Engineer: The target is the bacterial integration host factor subunit beta: MNKSELIKALAEETNIPFDDASLVVNTFIDAMKKSLIAGERIEIRGFGSFKIKEYGGYAGRNPKTGESVSVIPKRLPFFRAGKELKEFINQ

The starting nanobody, numbered sequentially along its chain, is: QVKLQESGGGLVQPGESLTLSCAVSVRIDSFALLGWYRQAPGKQREMVASILFNGRTLYLDSVKGRFTVSRDNTKNTVKLQMNSLKPEDTAIYYCNALRLTAAGASFYWGQGTQVTVSS

This is the structural model for those sequences.
Amino acid sequence: MNKSELIKALAEETNIPFDDASLVVNTFIDAMKKSLIAGERIEIRGFGSFKIKEYGGYAGRNPKTGESVSVIPKRLPFFRAGKELKEFINQ
Amino acid sequence: QVKLQESGGGLVQPGESLTLSCAVSVRIDSFALLGWYRQAPGKQREMVASILFNGRTLYLDSVKGRFTVSRDNTKNTVKLQMNSLKPEDTAIYYCNALRLTAAGASFYWGQGTQVTVSS
Repeated sequence: MNKSELIKALAEETNIPFDDASLVVNTFIDAMKKSLIAGERIEIRGFGSFKIKEYGGYAGRNPKTGESVSVIPKRLPFFRAGKELKEFINQ
Repeated sequence: QVKLQESGGGLVQPGESLTLSCAVSVRIDSFALLGWYRQAPGKQREMVASILFNGRTLYLDSVKGRFTVSRDNTKNTVKLQMNSLKPEDTAIYYCNALRLTAAGASFYWGQGTQVTVSS
């Protein structure tokens, strides 16, 4: 399911025009992206939380070729489901 | 029953200020996104200013520096301070709230308040 299909499904389920649903969903996604890039935690009560985790880098060698290998530190988004969402899914 | 009621619209001259207020019938600290949208005649609705639940704000580029969105969780209101108003700001302004729960998403719109900036 892509974003457009999700917006369509949500608009139909809530009985609002697609363009209005799209506008609000896109605004929410943009706000979340900017918050995460800035290193802010996002916590949505009753649903879950999003944050950025950093993974350390290192330098080493490929054991088969002997070539130097560098593992660059990464920033990855993480979602942690809240209690209410976990309970809802397991009904 | 979540209800949103906008107020503070009116007719003003260019360069003047208005404050829009949105009264929400429930606690607003549970909403994922709160904000203001506008629609001019013959145009699509557009986002003007929004607040994420963590306090991060977003603005339409043409209103940055002139408009300020804020919320008061104690009074359950969302406000839009509009300074240096221009004829291009003429529109119906709508308050919107997005709630996300384990059960799903809900959108709530107010009925709108007219802002007219004379040309």

Analyst: All the structures and effects here come from computational prediction rather than measurement.

Engineer: What happens with histidine in place of Leu98, in the binder's CDR3?

Analyst: It is predicted to diminish binding. Leucine rests against the target's Val24 and Phe28, a greasy patch that probably suits a polar ring poorly. The variant has no reliable pose, so its own contacts are unknown.

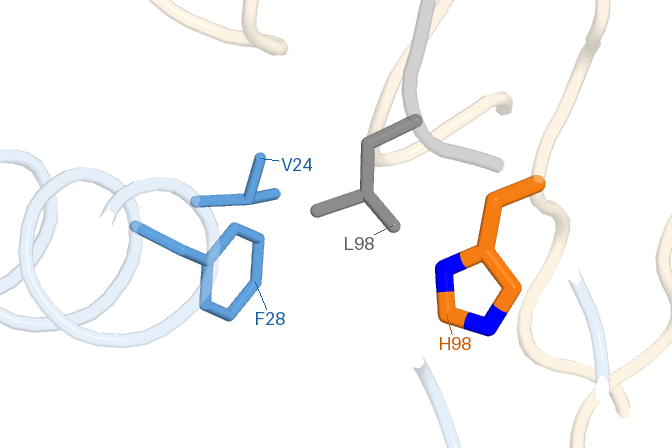
Histidine in place of Leu98 near the target's Val24 and Phe28, with the old side chain gray, the new one orange and target residues blue. The close-ups each come from a single predicted structure, whose polar contacts are dashed; the text follows the consensus of the predictions, so the two can differ.

Engineer: And phenylalanine in place of Ala32, in CDR1?

Analyst: Predicted affinity falls. Alanine's methyl group already meets the target's Phe28, so a whole ring may crowd the spot, though the new arrangement is uncertain.

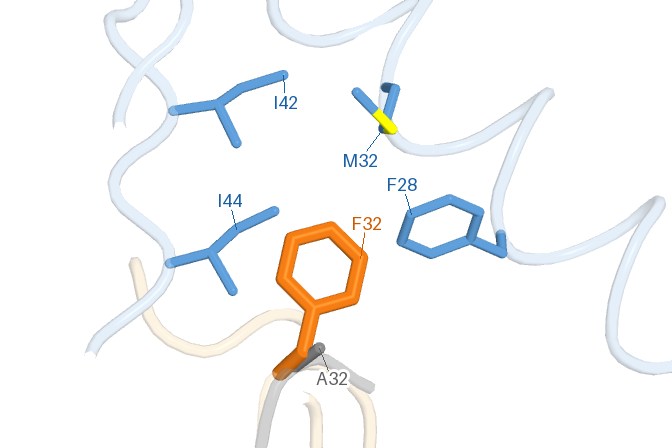
Phenylalanine in place of Ala32, with the target's Phe28, Met32, Ile42 and Ile44.

Engineer: Suppose we combine asparagine in place of Ser50, arginine in place of Leu52 and leucine in place of Phe107.

Analyst: Together they are predicted to diminish binding. Ser50 only grazes the target's Thr27, but Leu52 covers its Phe28, Ala31 and Met32, and Phe107 spans its Leu10, Ile16, Ala21, Val24 and Val25. Charge on the first patch or less coverage of the second could hurt. The pose is unresolved, and no single mutation can be blamed.

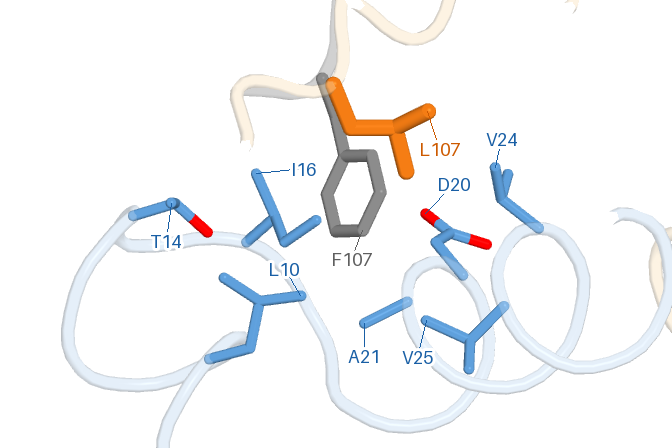
Leucine in place of Phe107, overlaid on the earlier pose, with target residues including Leu10, Ile16 and Val24.

Engineer: How about glutamine in place of Asn96, at the base of CDR3?

Analyst: Predicted affinity falls. Asparagine only brushes the target's Val24, and the variant cannot be placed reliably, so the contacts leave this unexplained.

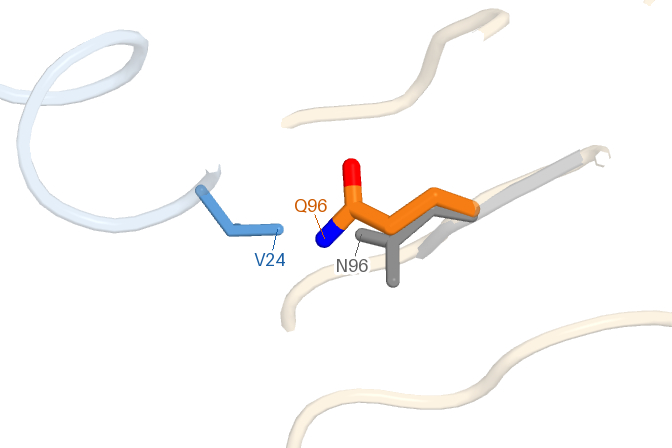
Glutamine in place of Asn96, overlaid on the earlier pose, beside the target's Val24.

Engineer: What about isoleucine in place of Ala32, aspartate in place of Asn54 and valine in place of Leu58?

Analyst: Predicted affinity holds about level, and the starting design remains the current lead. There, Ala32 meets the target's Phe28, Asn54 hydrogen-bonds to its Ser35, and Leu58 lies along its Asp30, Ala31 and Lys34. The variant's pose is uncertain, so this is weak evidence that any one mutation is harmless.

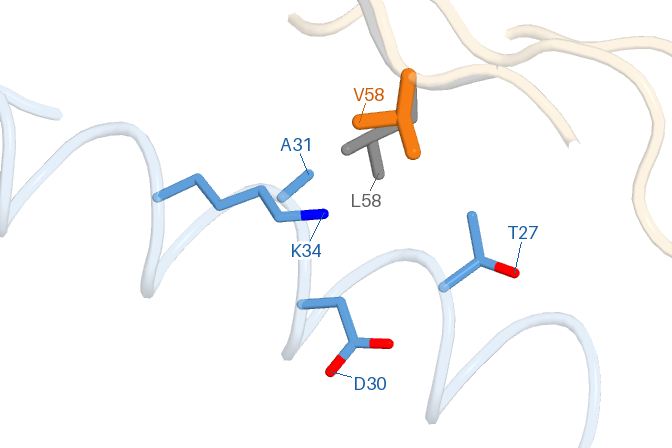
Valine in place of Leu58, overlaid on the earlier pose, with the target's Asp30, Ala31 and Lys34.

Engineer: Next is histidine in place of Leu100, in CDR3.

Analyst: That is predicted to diminish binding. Leucine nestles against the target's Phe28 and Ile44. No dependable pose emerges, but histidine's nitrogens would probably lack hydrogen-bond partners on such a surface.

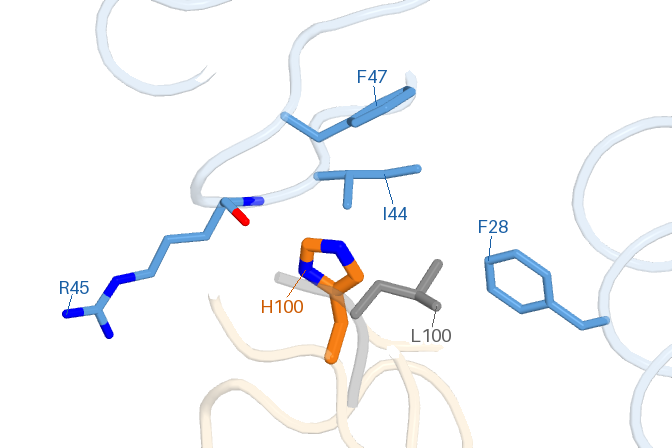
Histidine in place of Leu100, with the target's Phe28, Ile44 and Phe47.

Engineer: And methionine in place of Leu58, phenylalanine in place of Leu98 and isoleucine in place of Leu100?

Analyst: This set is predicted to boost binding and becomes the current lead. Met58 keeps the target's Ala31 and Lys34 but leaves Asp30. Phe98 brings an aromatic ring to the same Val24 and Phe28, while Ile100 adds the target's Phe47 to Phe28 and Ile44. The binder's Leu52 also gains the target's Ile42. A closer hydrophobic fit is plausible, though the credit belongs to the group.

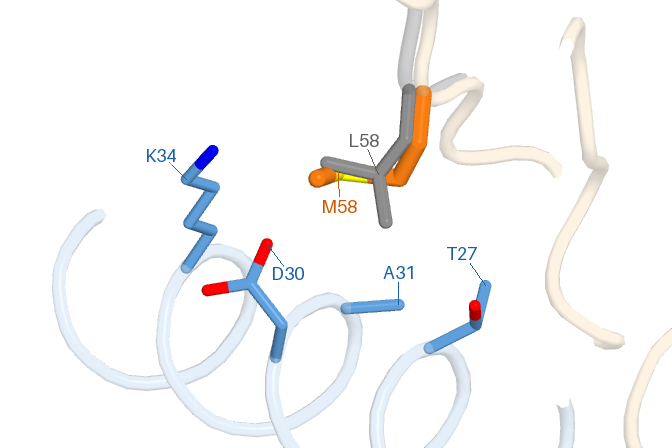
Methionine in place of Leu58, with the target's Asp30, Ala31 and Lys34.

Engineer: On that background, what does serine in place of Asn96 do?

Analyst: Predicted affinity falls. In the current lead, asparagine sits against the target's Val24, whereas the shorter serine makes no lasting contact. The binder's Ala105 also loses the target's Leu10, and Phe107 loses Thr14 and Ala21. Since glutamine fared poorly too, asparagine may be the size that supports this loop.

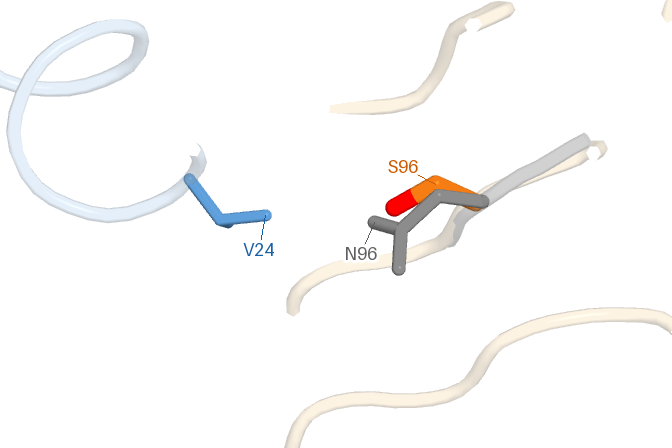
Serine in place of Asn96, near the target's Val24.

Engineer: What about leucine in place of Asn54, in CDR2?

Analyst: Predicted affinity falls sharply. Asparagine hydrogen-bonds to the target's Ser35 and the backbone of its Arg41. Leucine is similar in size but its side chain can make neither bond, a likely cause, although the variant's pose is unclear.

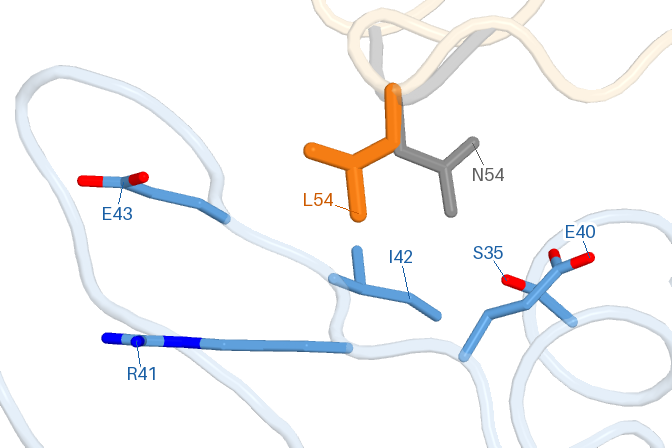
Leucine in place of Asn54, overlaid on the earlier pose, with the target's Ser35, Arg41 and Ile42.

Engineer: And arginine in place of Phe107, in CDR3?

Analyst: It is predicted to diminish binding greatly. The ring covers the target's Leu10, Thr14, Ile16, Ala21, Val24 and Val25. Burying a charge on this mostly nonpolar helical surface would probably be costly, though there is no trustworthy pose to show it.

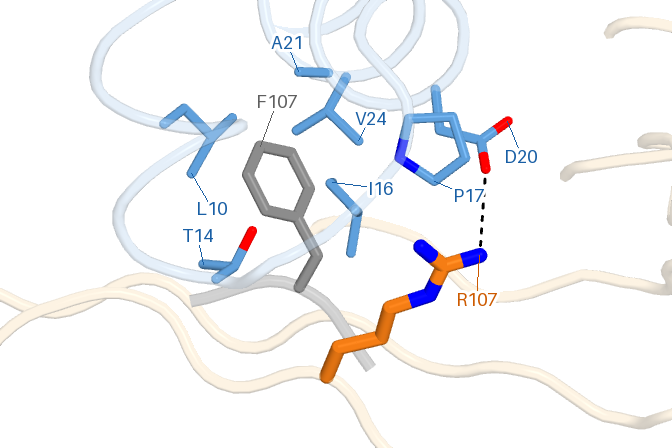
Arginine in place of Phe107, with target residues including Leu10, Ile16 and Val24.

Engineer: The next step puts glutamine in place of Thr101, also in CDR3.

Analyst: Predicted affinity rises, and the mutation joins the current lead. Both side chains only skim the target's Gly46 and Phe47, so local contacts don't explain it. Elsewhere, the binder's Asp29 gains a salt bridge to the target's Arg45, while Ala105 loses the target's Leu10. The benefit may be indirect.

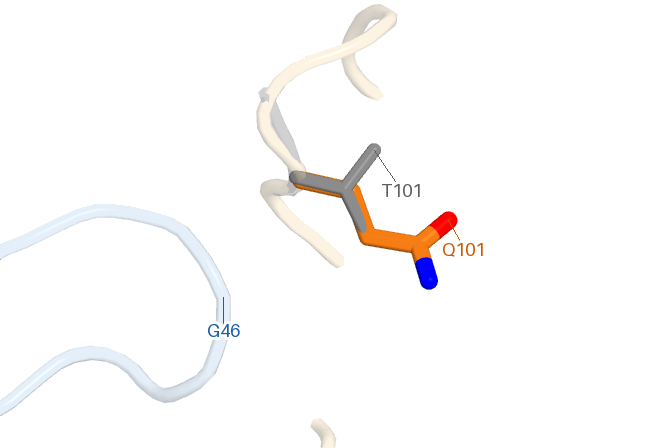
Glutamine in place of Thr101, beside the target's Gly46.

Engineer: How does phenylalanine in place of Ser50, in CDR2, fare?

Analyst: Predicted affinity falls steeply. Serine makes only glancing contact with the target's Thr27, but light contact need not mean spare room. A ring may wedge the surfaces apart, a guess given the unresolved pose.

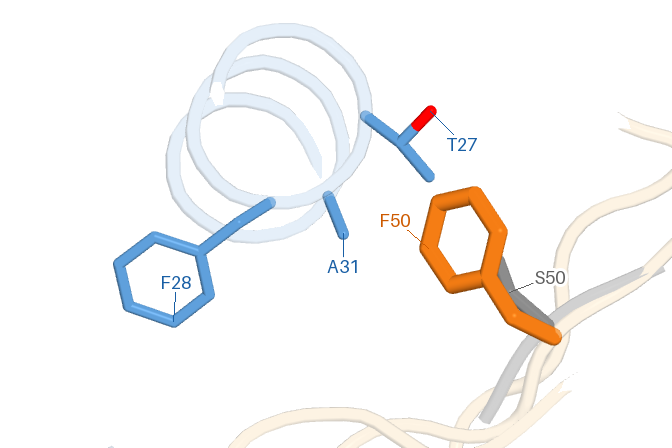
Phenylalanine in place of Ser50, overlaid on the earlier pose, with the target's Thr27, Phe28 and Ala31.

Engineer: What about serine in place of Phe53, in the same loop?

Analyst: That is predicted to boost binding greatly, so it enters the current lead. Phenylalanine leans on the target's Glu43, whereas serine hydrogen-bonds to that strand residue's backbone. The binder's Ala32 also gains the target's Ile44, and Arg56 settles against its Glu40. Either the new bond or the loss of bulk could be responsible.

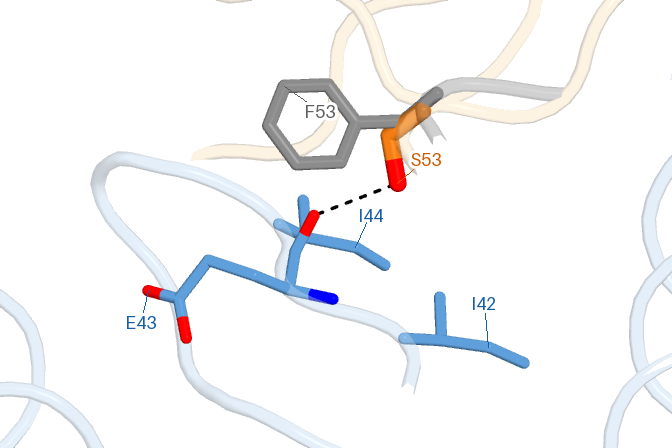
Serine in place of Phe53, with the target's Ile42, Glu43 and Ile44.

Engineer: And alanine in place of Met58, in CDR2?

Analyst: A large fall in predicted affinity follows. Methionine lies against the target's Ala31 and Lys34. Alanine loses both and ends up faintly touching the target's Asp20, implying that the binder has shifted. The longer side chain probably helps hold it in register.

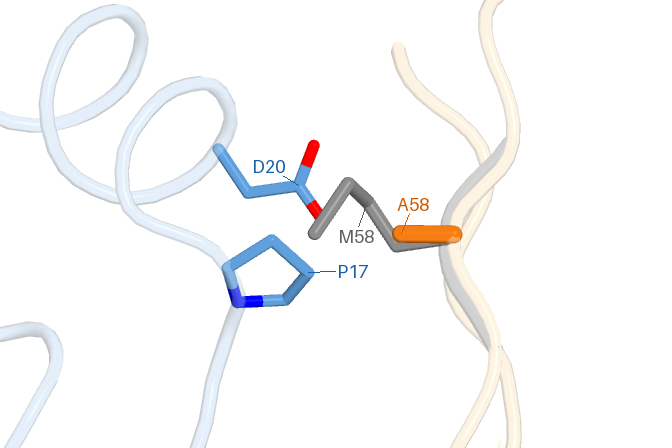
Alanine in place of Met58, with the old binder overlaid on the new pose, near the target's Pro17 and Asp20.

Engineer: What happens with alanine in place of Ser53?

Analyst: Predicted affinity is about unchanged, and the current lead keeps serine. Alanine gives up the backbone hydrogen bond and only brushes the target's Glu43. That suggests the earlier gain came mainly from removing phenylalanine's bulk.

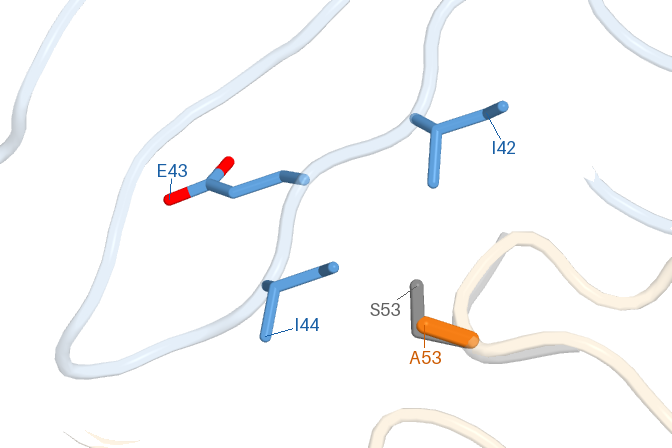
Alanine in place of Ser53, with the target's Ile42, Glu43 and Ile44.

Engineer: Consider glutamine in place of Arg27, tryptophan in place of Ser30 and valine in place of Phe107.

Analyst: Predicted affinity stays about level, so none is carried forward. In CDR1, Gln27 removes a positive charge near the target's Arg45, and Trp30 lies against that arginine, which serine hardly reached. Val107 keeps the target's Leu10, Ile16 and Val24 but loses Thr14, Ala21 and Val25, and the binder's Tyr37 loses Val24. Gains and losses may cancel.

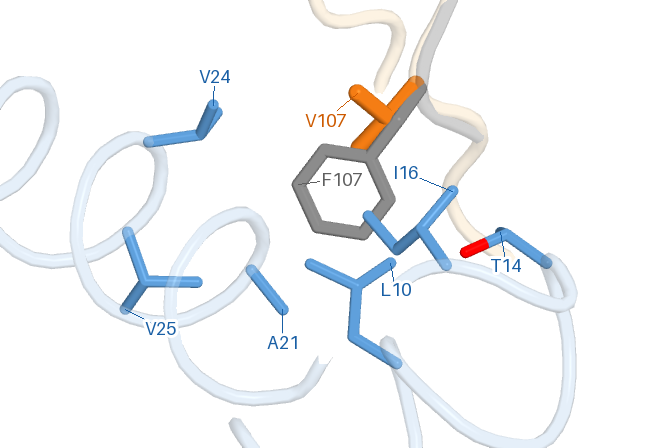
Valine in place of Phe107, with target residues including Leu10, Ile16 and Val24.

Engineer: How about valine in place of Leu52, in CDR2?

Analyst: It is predicted to diminish binding. Leucine reaches the target's Phe28, Ala31, Met32 and Ile42, while valine retains only Ala31. Being hydrophobic seems insufficient here without the length to span from helix to strand.

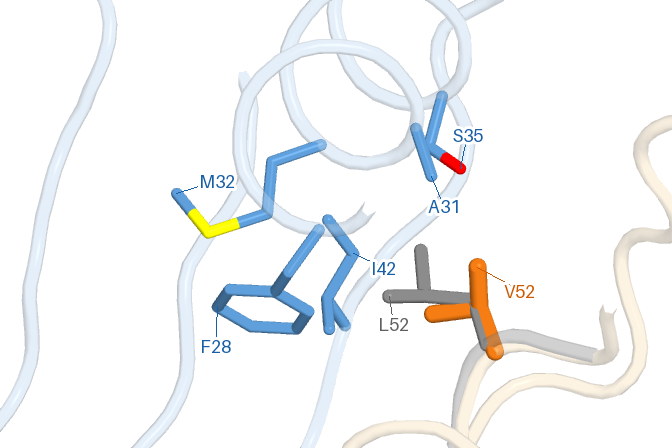
Valine in place of Leu52, with the target's Phe28, Ala31, Met32 and Ile42.

Engineer: And arginine in place of Ala102, in CDR3?

Analyst: Predicted affinity falls sharply. Alanine tucks against the target's Leu85 and Phe88 and makes a backbone-to-backbone hydrogen bond with its Gly46. Arginine keeps the first two and reaches Glu84, but that bond disappears. The binder's Ala103 also loses the target's Phe88, and Phe107 loses Thr14. The long side chain probably displaces the loop.

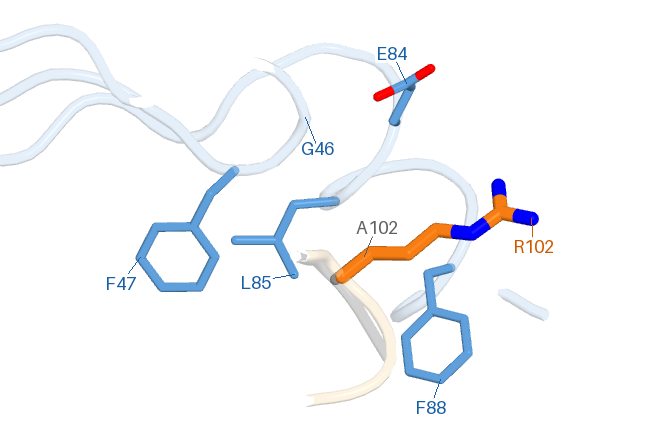
Arginine in place of Ala102, with the target's Gly46, Glu84, Leu85 and Phe88.

Engineer: What about phenylalanine in place of Ser53, asparagine in place of Met58 and leucine in place of Ile100?

Analyst: The combination is predicted to diminish binding severely. It restores the bulk beside the target's Glu43, puts a shorter, polar group where methionine met Ala31 and Lys34, and reshapes the side chain facing Phe28, Ile44 and Phe47. The pose is uncertain and the effects are inseparable, though the earlier comparison at position 53 makes phenylalanine a suspect.

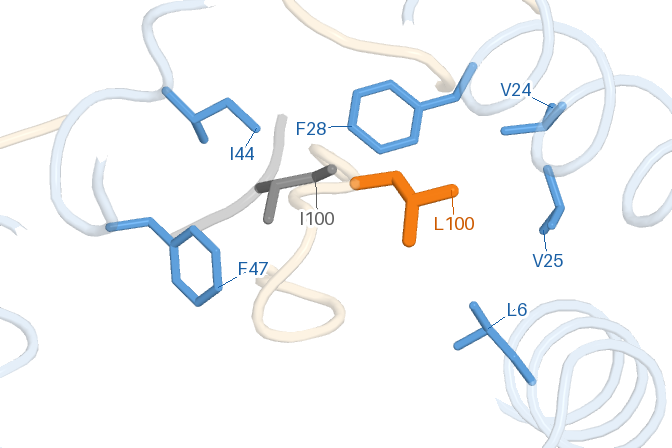
Leucine in place of Ile100, with target residues including Phe28, Ile44 and Phe47.

Engineer: Which design comes out best overall?

Analyst: The one carrying Ser53, Met58, Phe98, Ile100 and Gln101. Its predicted affinity is far above the starting design's, and its interface is modelled with confidence: QVKLQESGGGLVQPGESLTLSCAVSVRIDSFALLGWYRQAPGKQREMVASILSNGRTMYLDSVKGRFTVSRDNTKNTVKLQMNSLKPEDTAIYYCNAFRIQAAGASFYWGQGTQVTVSS

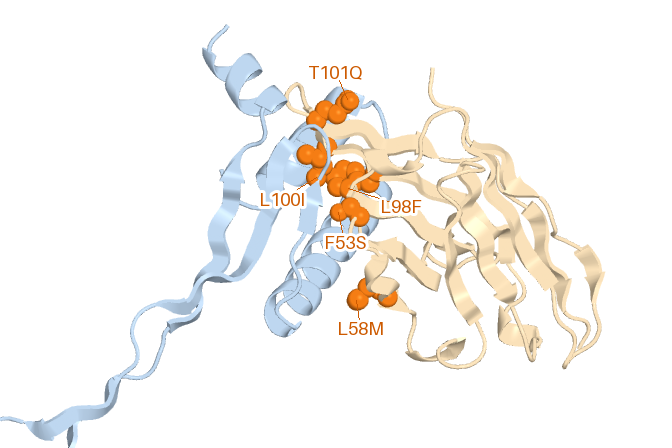
The final complex, with the target pale blue, the binder pale orange and side chains that differ from the start as orange spheres.

Engineer: So what does this target want from a binder?

Analyst: The predictions favor nonpolar coverage of its helical face around Val24 and Phe28, extending to Ile42, Ile44 and Phe47. The binder's Leu52, Phe98 and Ile100 supply that, helped by Ala32 and Leu33. Phe107 covers the patch around the target's Leu10 and Ile16, and Met58 reaches its Ala31 and Lys34.

Around that core, they favor well-placed polar groups: the binder's Asn54 bonding to the target's Ser35 and Arg41 backbone, and salt bridges from the binder's Asp29, Arg45 and Arg56 to the target's Arg45, Asp20 and Glu40, respectively. They also favor small residues at binder positions 50, 53 and 102, with asparagine at 96 and glutamine at 101.

On the same evidence, avoid histidine at 98 or 100, charge at 107, leucine at 54, shortening 52 to valine or 58 to alanine, phenylalanine at 32, 50 or 53, and arginine at 102.